Substitutions in a minibinder against Coxiella glycine cleavage system H protein

The target is the H protein of an unclassified Coxiella, the lipoyl carrier of the glycine cleavage system.

Target sequence, possibly a single domain of the protein: MKRWLGSLSEELRYSKSHEWIQRESNGIFTVGITDFAQEQMGDLVYVELPDVDSRVVVNDTVAVLESVKTASDVYSPFMGKIVAINKKLQEDPSLISRSPYGEGWIYRIKADNENEFDKLLSSESYKILTKI

Starting binder, 86 residues: QSEAQKLAKKLLEAAKKGKSIEAVIDGKKVTLKPLLEPEEYKKLEKFALYPPLYVAASYEIDGKSYFVRPHNKNGKWELRKRELPQ

Structure prediction before any mutation:
Amino acid sequence: MKRWLGSLSEELRYSKSHEWIQRESNGIFTVGITDFAQEQMGDLVYVELPDVDSRVVVNDTVAVLESVKTASDVYSPFMGKIVAINKKLQEDPSLISRSPYGEGWIYRIKADNENEFDKLLSSESYKILTKI
Amino acid sequence: QSEAQKLAKKLLEAAKKGKSIEAVIDGKKVTLKPLLEPEEYKKLEKFALYPPLYVAASYEIDGKSYFVRPHNKNGKWELRKRELPQ
């Protein structure tokens, strides 16, 4: 009967490389970059997305975000397999800037060990990282 | 240390100083003009401590503009090139 209260259902975790990670189900996690990271990049013009079904280890480059002037890697927080990509980013990379925590998601990964999620930074710890 | 990695380092240093560098891209000598200004680099310096920061550069061949970005894919450095819209 008691349901999650709308938008309170999931806690985000964060990496030091400015990814946000959201638990879905069945050991699957959604990954994007934070509003802090996208603000530093400026306007994005291209996103290199990974191949679905490719395997990655912690800190592998999964995607590449390109602005006019710079590029930066998007890393994997887990060892696992890429199970989904946001194909809308191929047509509209600006989704990452407009909706970094929503429509701007980048990829989904099936983690080999989903307990690694609990070792990621809380929002409190991530806020401390970004203030200095 | 690969040629792409050496170029990535040269471009980053050039961007810090607001300078261009000479390079060979696909067998042609070009002048690479970093797209990141020194003040923009300072703003991004904290970000570069965690994710790698790659500096893109523009160049021209036969009146057409291109840009190039060094890239490190799982320990392998390469150059990513794109023609800019005219």
């Amino acid at each position: 009967m008691k349901r999650w209260l709308g938008s309170l259902s999931e806690e985000l975790r964060y990496s030091k490389s400015h990814e946000w990670i959201q638990r879905e189900s069945n050991g699957i996690f959604t990954v994007g970059i934070t509003d802090f990271a996208q603000e530093q990049m400026g306007d994005l013009v291209y996103v290199e997305l990974p191949d679905v079904d490719s395997r990655v280890v912690v800190n592998d480059t999964v995607a590449v975000l390109e602005s006019v002037k710079t590029a930066s890697d998007v890393y994997s927080p887990f060892m696992g397999k890429i199970v989904a990509i946001n194909k809308k980013l191929q047509e509209d990379p600006s989704l990452i800037s407009r909706s970094p925590y929503g429509e701007g998601w980048i990829y989904r990964i099936k983690a080999d060990n989903e307990n690694e999620f609990d070792k990621l930074l809380s929002s409190e710890s991530y806020k401390i990282l970004t203030k200095i | 240390q690969s040629e792409a990695q050496k170029l990535a380092k040269k471009l980053l240093e050039a961007a810090k100083k607001g300078k261009s560098i000479e390079a060979v891209i696909d067998g042609k000598k070009v002048t690479l003009k970093p797209l990141l200004e020194p003040e923009e680099y300072k703003k991004l310096e904290k970000f570069a401590l965690y994710p790698p920061l790659y500096v893109a550069a523009s160049y021209e061949i036969d009146g057409k503009s291109y840009f190039v970005r060094p890239h490190n894919k799982n320990g392998k450095w390469e150059l990513r090139k794109r023609e800019l819209p005219q």

The target site takes in a strand and loop running from Val64 to Tyr75, a helix bearing Phe36, Ala37, Gln40 and Met41, and nearby residues such as His18, Glu48 and Thr61. Nothing here is measured: structures are predicted, and each effect is inferred from the modelled interface.

Substitutions are always in the binder. Each mutant is made from and compared with the template, the best design so far. The first template is the starting binder, which the model cannot place confidently on the target.

1. Y54N, in strand 3, seems not to matter for predicted binding. A small amide replaces an aromatic ring, but neither version docks convincingly, so there are no contacts to compare. The template stays.

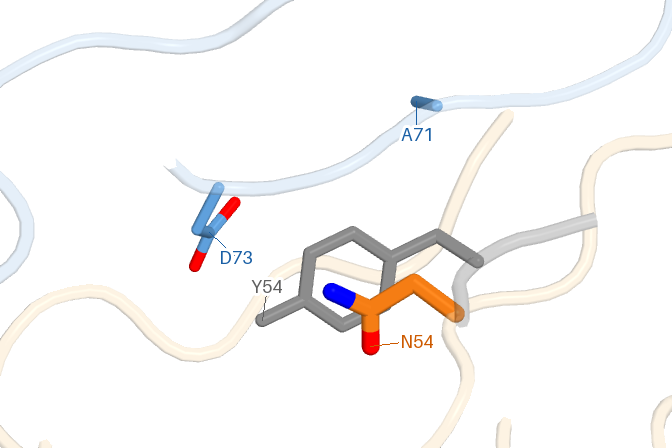
Y54N near target Ala71 and Asp73, with the old side chain gray, the new one orange and target residues blue. These views use one predicted model apiece and draw its polar contacts as dashes; the discussion ignores those that don't recur across predictions.

2. The R80E mutant, altered in strand 6, is predicted to keep about the affinity of the template. Reversing the charge leaves the placement uncertain, which says little about what this position prefers. Arg80 is retained.

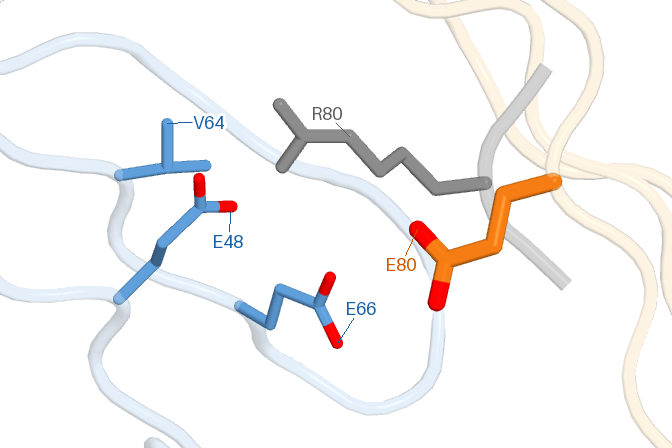
R80E with target Glu48, Val64 and Glu66.

3. For R69D, in strand 5, the predicted effect on binding is unfavorable. This also turns a positive charge negative, but with no reliable pose on either side, contacts cannot explain the drop. The template keeps Arg69.

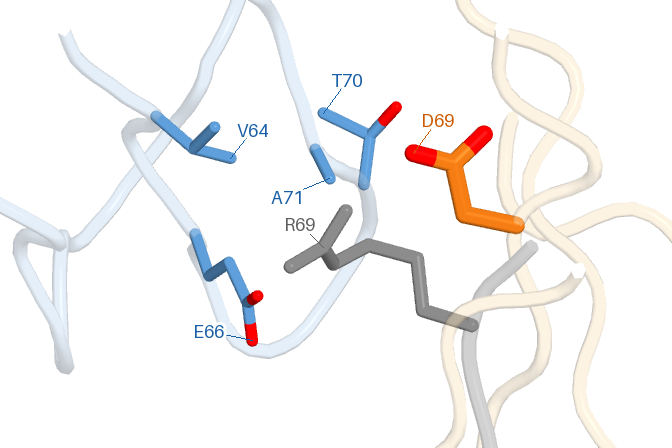
R69D with target Val64, Glu66, Thr70 and Ala71.

4. A56S, in a loop, is expected to strengthen the complex. A definite pose appears, in which Ser56 rests against target Lys69 and hydrogen-bonds to its backbone through both main chain and side chain. The added hydroxyl may help fix the binder against this target loop. The mutant becomes the template.

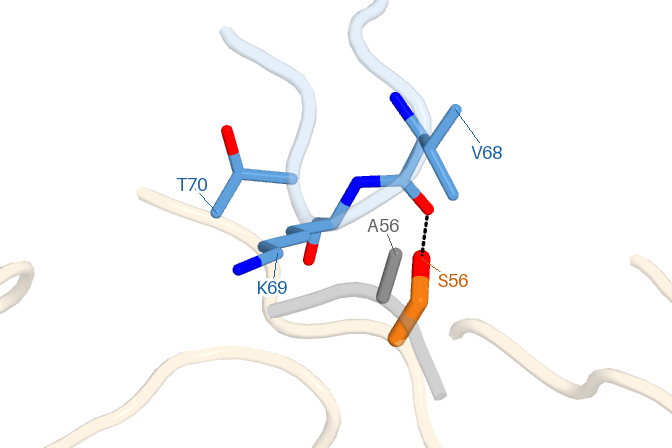
A56S with target Val68, Lys69 and Thr70.

5. P52Y, in the loop before strand 3, seems to hurt predicted binding. Pro52 lies against target Tyr75 and makes a backbone hydrogen bond to Ser72, whereas Tyr52 finds no lasting partner. Binder Tyr54 gains contact with target Asp73, but binder Leu36 leaves Thr70 and binder Glu40 loses its salt bridge to Lys69. The ring apparently fits poorly in this arrangement, and the mutant is set aside.

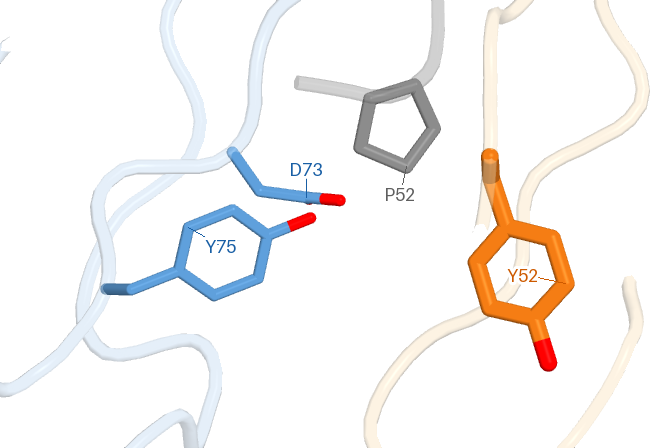
P52Y with target Asp73 and Tyr75.

6. The F47H mutant, altered in helix 2, is predicted to lose much of its affinity. Phe47 nestles among target His18, Ala37, Gln40, Met41 and Ser72; with histidine there is no dependable pose. This template probably relies on the nonpolar ring to cover that patch, and it remains in place.

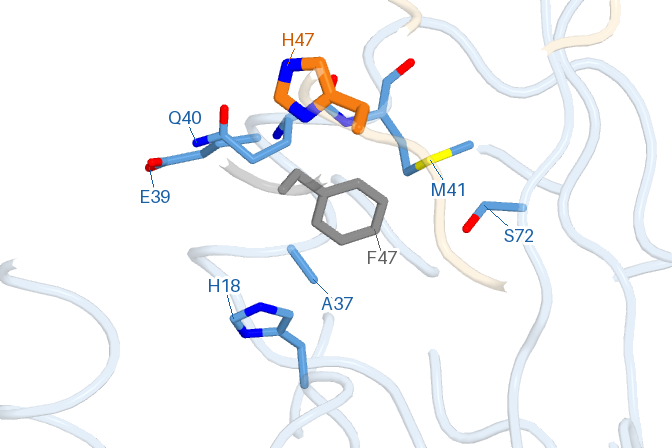
F47H laid onto the earlier design's pose, with target His18, Ala37, Gln40 and Met41.

7. For L44H, Y54V and N74H together, the predicted effect is strongly unfavorable. In the template, Leu44 of helix 2 touches target Gln40, Tyr54 pairs its backbone with Ala71 and hydrogen-bonds to Asp73, and the loop residue Asn74 sits against Asp60 and Thr61. The mutant disturbs all three regions and no longer docks reliably, so no single substitution can be blamed. None is kept.

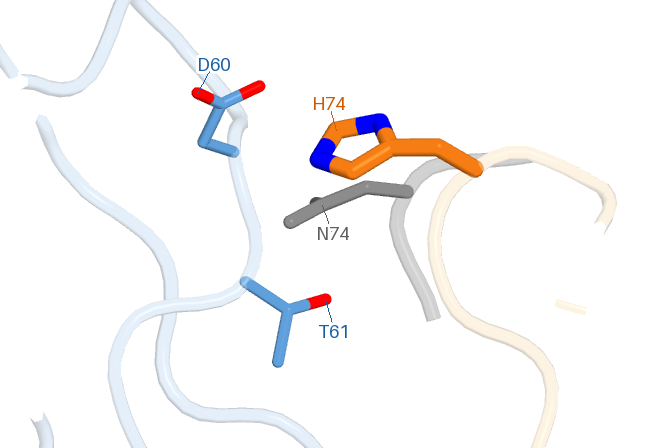
N74H with target Asp60 and Thr61.

8. F47H, P52Y and L53I together are expected to strengthen the complex. His47 contacts target Phe36 instead of the patch that Phe47 covers. Tyr52 and the strand 3 residue Ile53 have no stable contacts, although Leu53 touches target Thr70 in the template. Binder Leu49 now reaches His18, and the backbone of binder Tyr54 exchanges Ala71 for Thr70. Two of these substitutions are harmful alone, so the gain likely reflects a joint rearrangement; L53I is not tested separately. The triple mutant becomes the template.

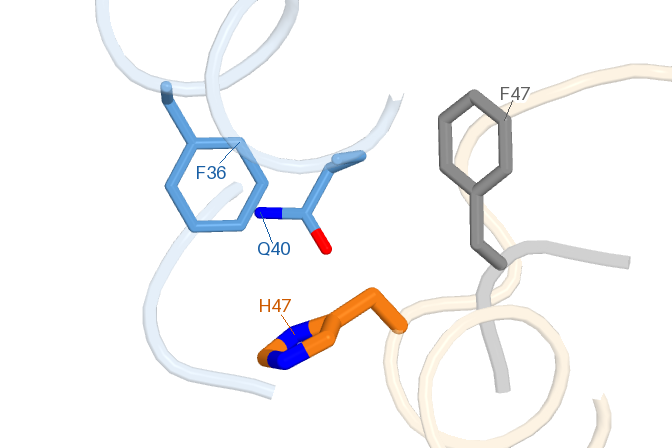
F47H with target Phe36 and Gln40, the old binder laid onto the new pose.

9. L44A, in helix 2, seems to hurt predicted binding. Leu44 leans on target Gln40, which alanine is probably too short to reach. Binder Leu35 also leaves Val68, and binder Tyr54 and Ser56 lose hydrogen bonds to Thr70 and Val68. Leu44 stays.

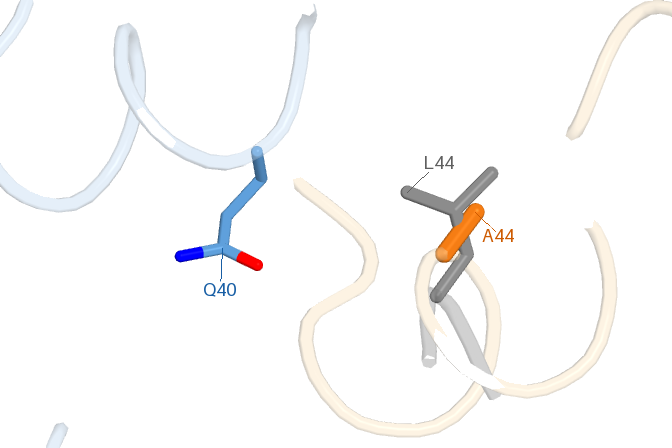
L44A with target Gln40.

10. The S56A mutant is predicted to lose affinity sharply. In this template the loop serine bonds to the backbone of target Val68, besides its main-chain bond and packing with Lys69. Alanine lacks the hydroxyl and the pose becomes uncertain, suggesting that the side-chain bond matters in this arrangement. Ser56 is retained.

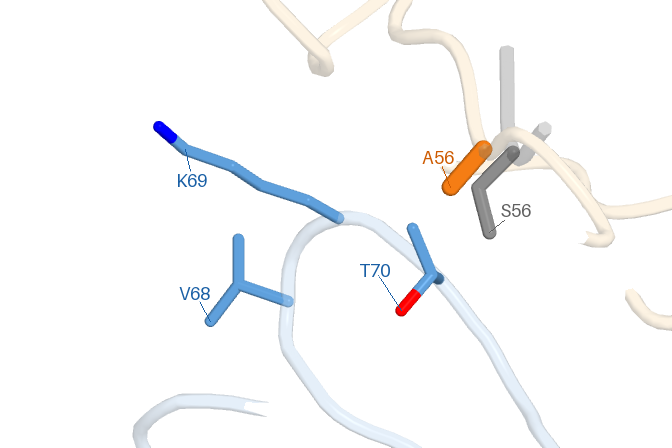
S56A with target Val68, Lys69 and Thr70.

11. For K33E, Y50F and V55A together, the predicted effect is strongly unfavorable. Lys33 in strand 2 and Tyr50 in a loop have no persistent target contacts, and Val55 in strand 3 only grazes target Lys69. The mutant nevertheless has no trustworthy pose, a result these contacts do not explain. The template is unchanged.

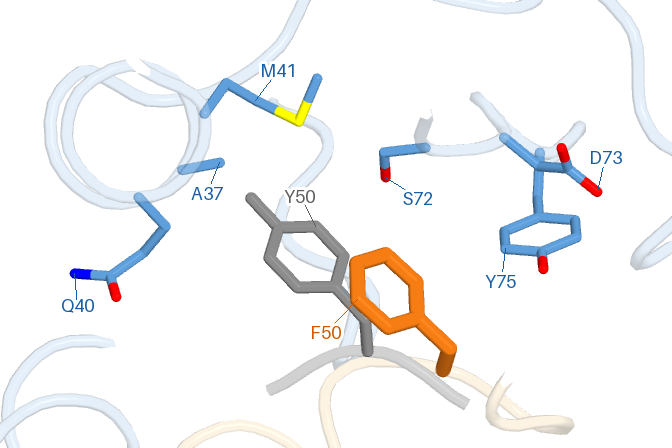
Y50F with target Ala37, Gln40, Met41 and Ser72.

12. V55A alone is expected to weaken the complex greatly. Docking is again uncertain, so this substitution would be enough to account for the previous result. Since Val55 hardly meets target Lys69, its role may be structural: valine favors strands more than alanine does and could support the binder's sheet. Val55 stays.

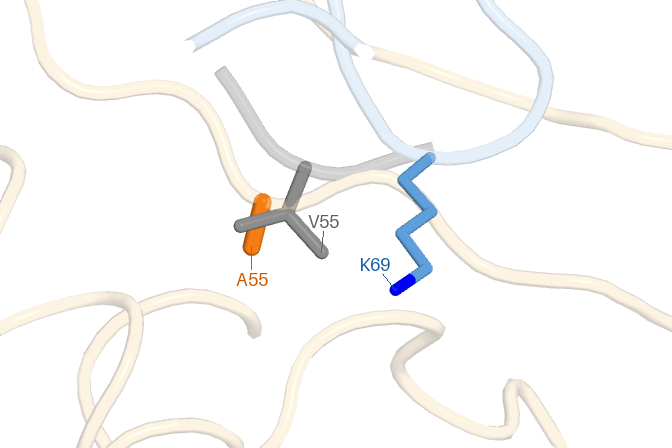
V55A with target Lys69.

13. Y41A, in helix 2, seems to help predicted binding. Neither side chain holds a target contact, but the pose shifts. Binder His47 gains hydrogen bonds to the backbone of target Thr130 and Lys131, and binder Leu36 returns to Thr70. Binder Leu35, Glu40 and Leu44 lose packing against Val68, Lys69 and Gln40, respectively. Removing the bulky ring presumably lets the binder settle differently. This mutant is the new template.

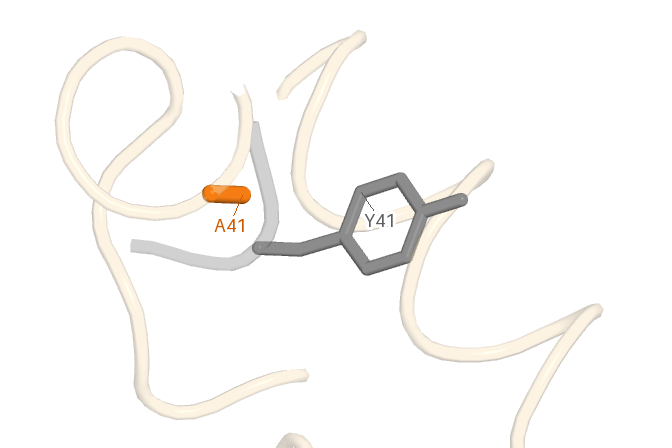
Y41A, with no target residue close enough to be drawn.

14. The N74I mutant is predicted to lose a great deal of affinity. Asn74, in its loop, lies against target Asp60 and Thr61 and forms several hydrogen bonds with Thr61. Isoleucine cannot replace the amide's bonds and makes no lasting contact. Binder Arg69 also loses its bonds to the backbone of Ser67 and Val68, and new contacts with target Glu66 and Tyr46 evidently do not compensate. Asn74 is retained.

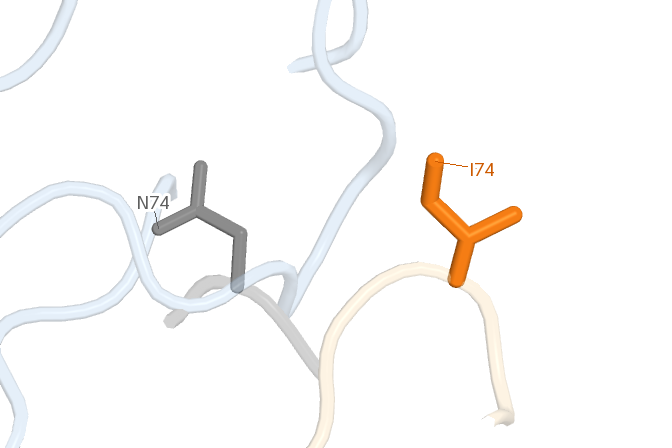
N74I with the old binder laid onto the new pose and no target residue near enough to be drawn.

15. For F67M, in strand 5, the predicted effect is unfavorable. Phe67 rests on target Val68, while the more flexible methionine does not stay in contact. Binder Tyr54 and Ser56 gain hydrogen bonds, but binder Arg69 and His71 lose theirs to Val68 and Glu66, and Ile53 leaves target Ala37. The rigid ring may steady this edge of the interface. The template stays.

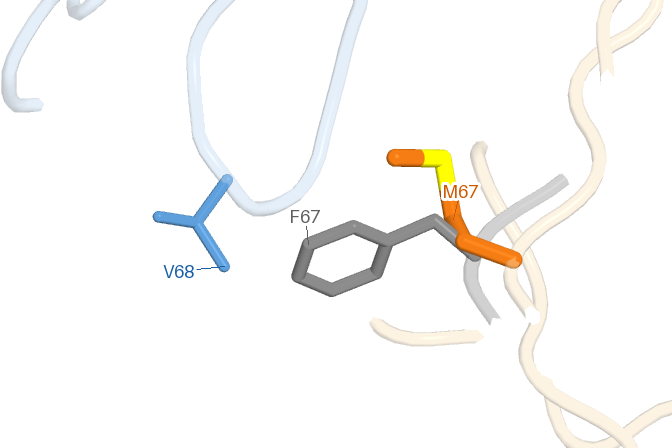
F67M with target Val68.

16. S56A, made on the current template, is expected to strengthen the complex. Serine and alanine make the same main-chain bond and packing contact with target Lys69, so the contacts do not explain the gain. Unlike in mutant 10, however, the hydroxyl being removed has no target partner, and an unpaired polar group may be a burden. The mutant becomes the template.

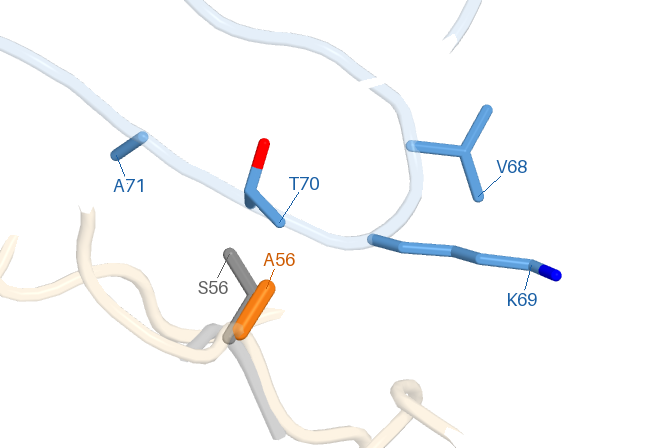
S56A with target Val68, Lys69, Thr70 and Ala71.

17. I53G, in strand 3, seems to hurt predicted binding severely. Ile53 now fits among target Ala37, Met41 and Thr70, and with glycine the model cannot settle on a pose. Glycine likely both empties this largely nonpolar patch and loosens the strand. Ile53 stays.

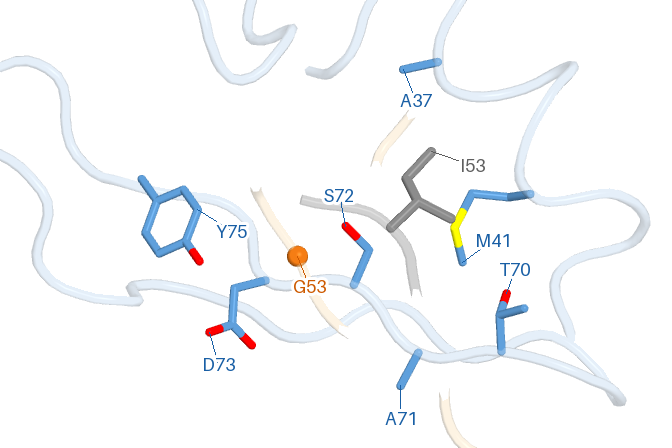
I53G with target Ala37, Met41, Thr70 and Ala71.

18. The Y54I mutant is predicted to lose affinity. Isoleucine preserves strand 3's backbone bond to target Ala71 but not tyrosine's packing against it. Binder Phe67 leaves Val68, and binder Arg69 loses its bonds to Ser67 and Val68. Backbone pairing alone appears insufficient here, and Tyr54 is kept.

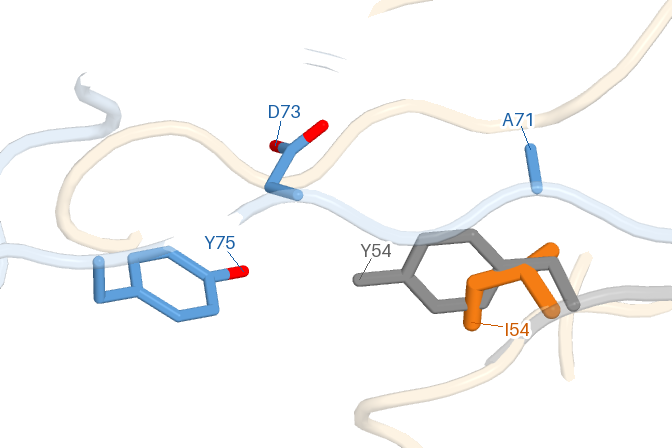
Y54I with target Ala71, Asp73 and Tyr75.

19. For Y52N, Y54W and R69M together, the predicted effect is strongly unfavorable. Tyr52 covers target Lys16, Ser17 and His18 and bonds to Ser72, whereas Asn52 meets only Tyr75. Trp54 keeps the Ala71 contacts and adds Asp73. Met69 still packs against the target but gives up arginine's salt bridge to Glu66 and bonds to Ser67 and Val68. Binder Arg80 picks up Glu66, while binder His47 loses its bonds to Thr130 and Lys131. The changes at 52 and 69 look costliest, though none is isolated here. The mutant is not carried forward.

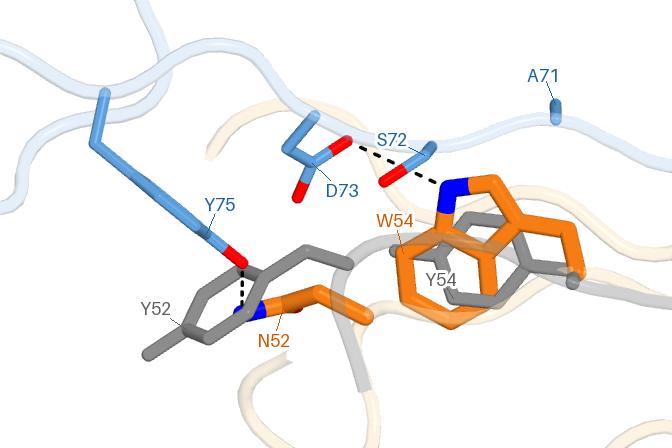
Y52N and Y54W with target Ala71, Ser72, Asp73 and Tyr75, the old binder laid onto the new pose.

The best design is mutant 16, which differs from the start by Y41A, F47H, P52Y and L53I. It has a confidently modelled interface and is predicted to bind far better than the starting binder.

Final sequence: QSEAQKLAKKLLEAAKKGKSIEAVIDGKKVTLKPLLEPEEAKKLEKHALYPYIYVAASYEIDGKSYFVRPHNKNGKWELRKRELPQ

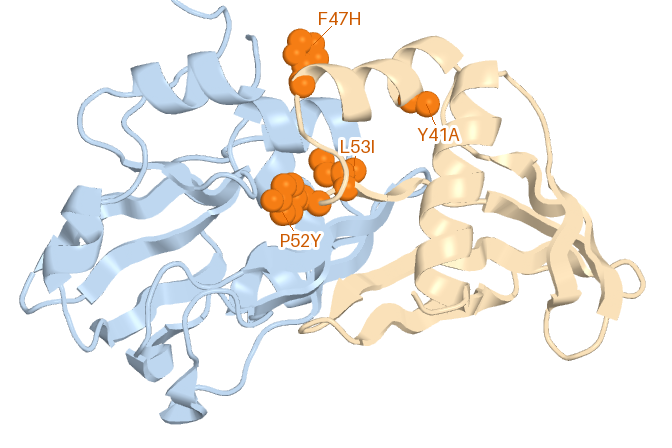
The final complex, with the target pale blue, the binder pale orange and side chains that differ from the start as orange spheres.

For this target, the predictions favor a binder that pairs its backbone with target Lys69 and Ala71, here through positions 56 and 54, with tyrosine at 54 adding packing. They favor nonpolar side chains beside that pairing: Ile53 against target Ala37 and Met41, Leu49 against His18 and Phe36, and Phe67 against Val68. Binder Val55 appears necessary despite its slight contact.

The target's acidic and polar residues are met by complementary groups. Binder Arg69 and His71 engage Glu66, Lys73 and Arg80 form salt bridges with Glu48, and Asn74 hydrogen-bonds to Thr61, while binder Glu40 pairs with target Lys69. Of these, only Asn74 is tested alone in a well-defined pose.

Other preferences depend on context. His47 and Tyr52 are favored when introduced together with Ile53, alanine is preferred to tyrosine at 41, and serine at 56 seems useful only while its hydroxyl has a partner. The predictions argue against shrinking 53 or 55, replacing the rings at 54 or 67 with nonaromatic side chains, making 74 nonpolar and, less certainly, removing the positive charge at 69.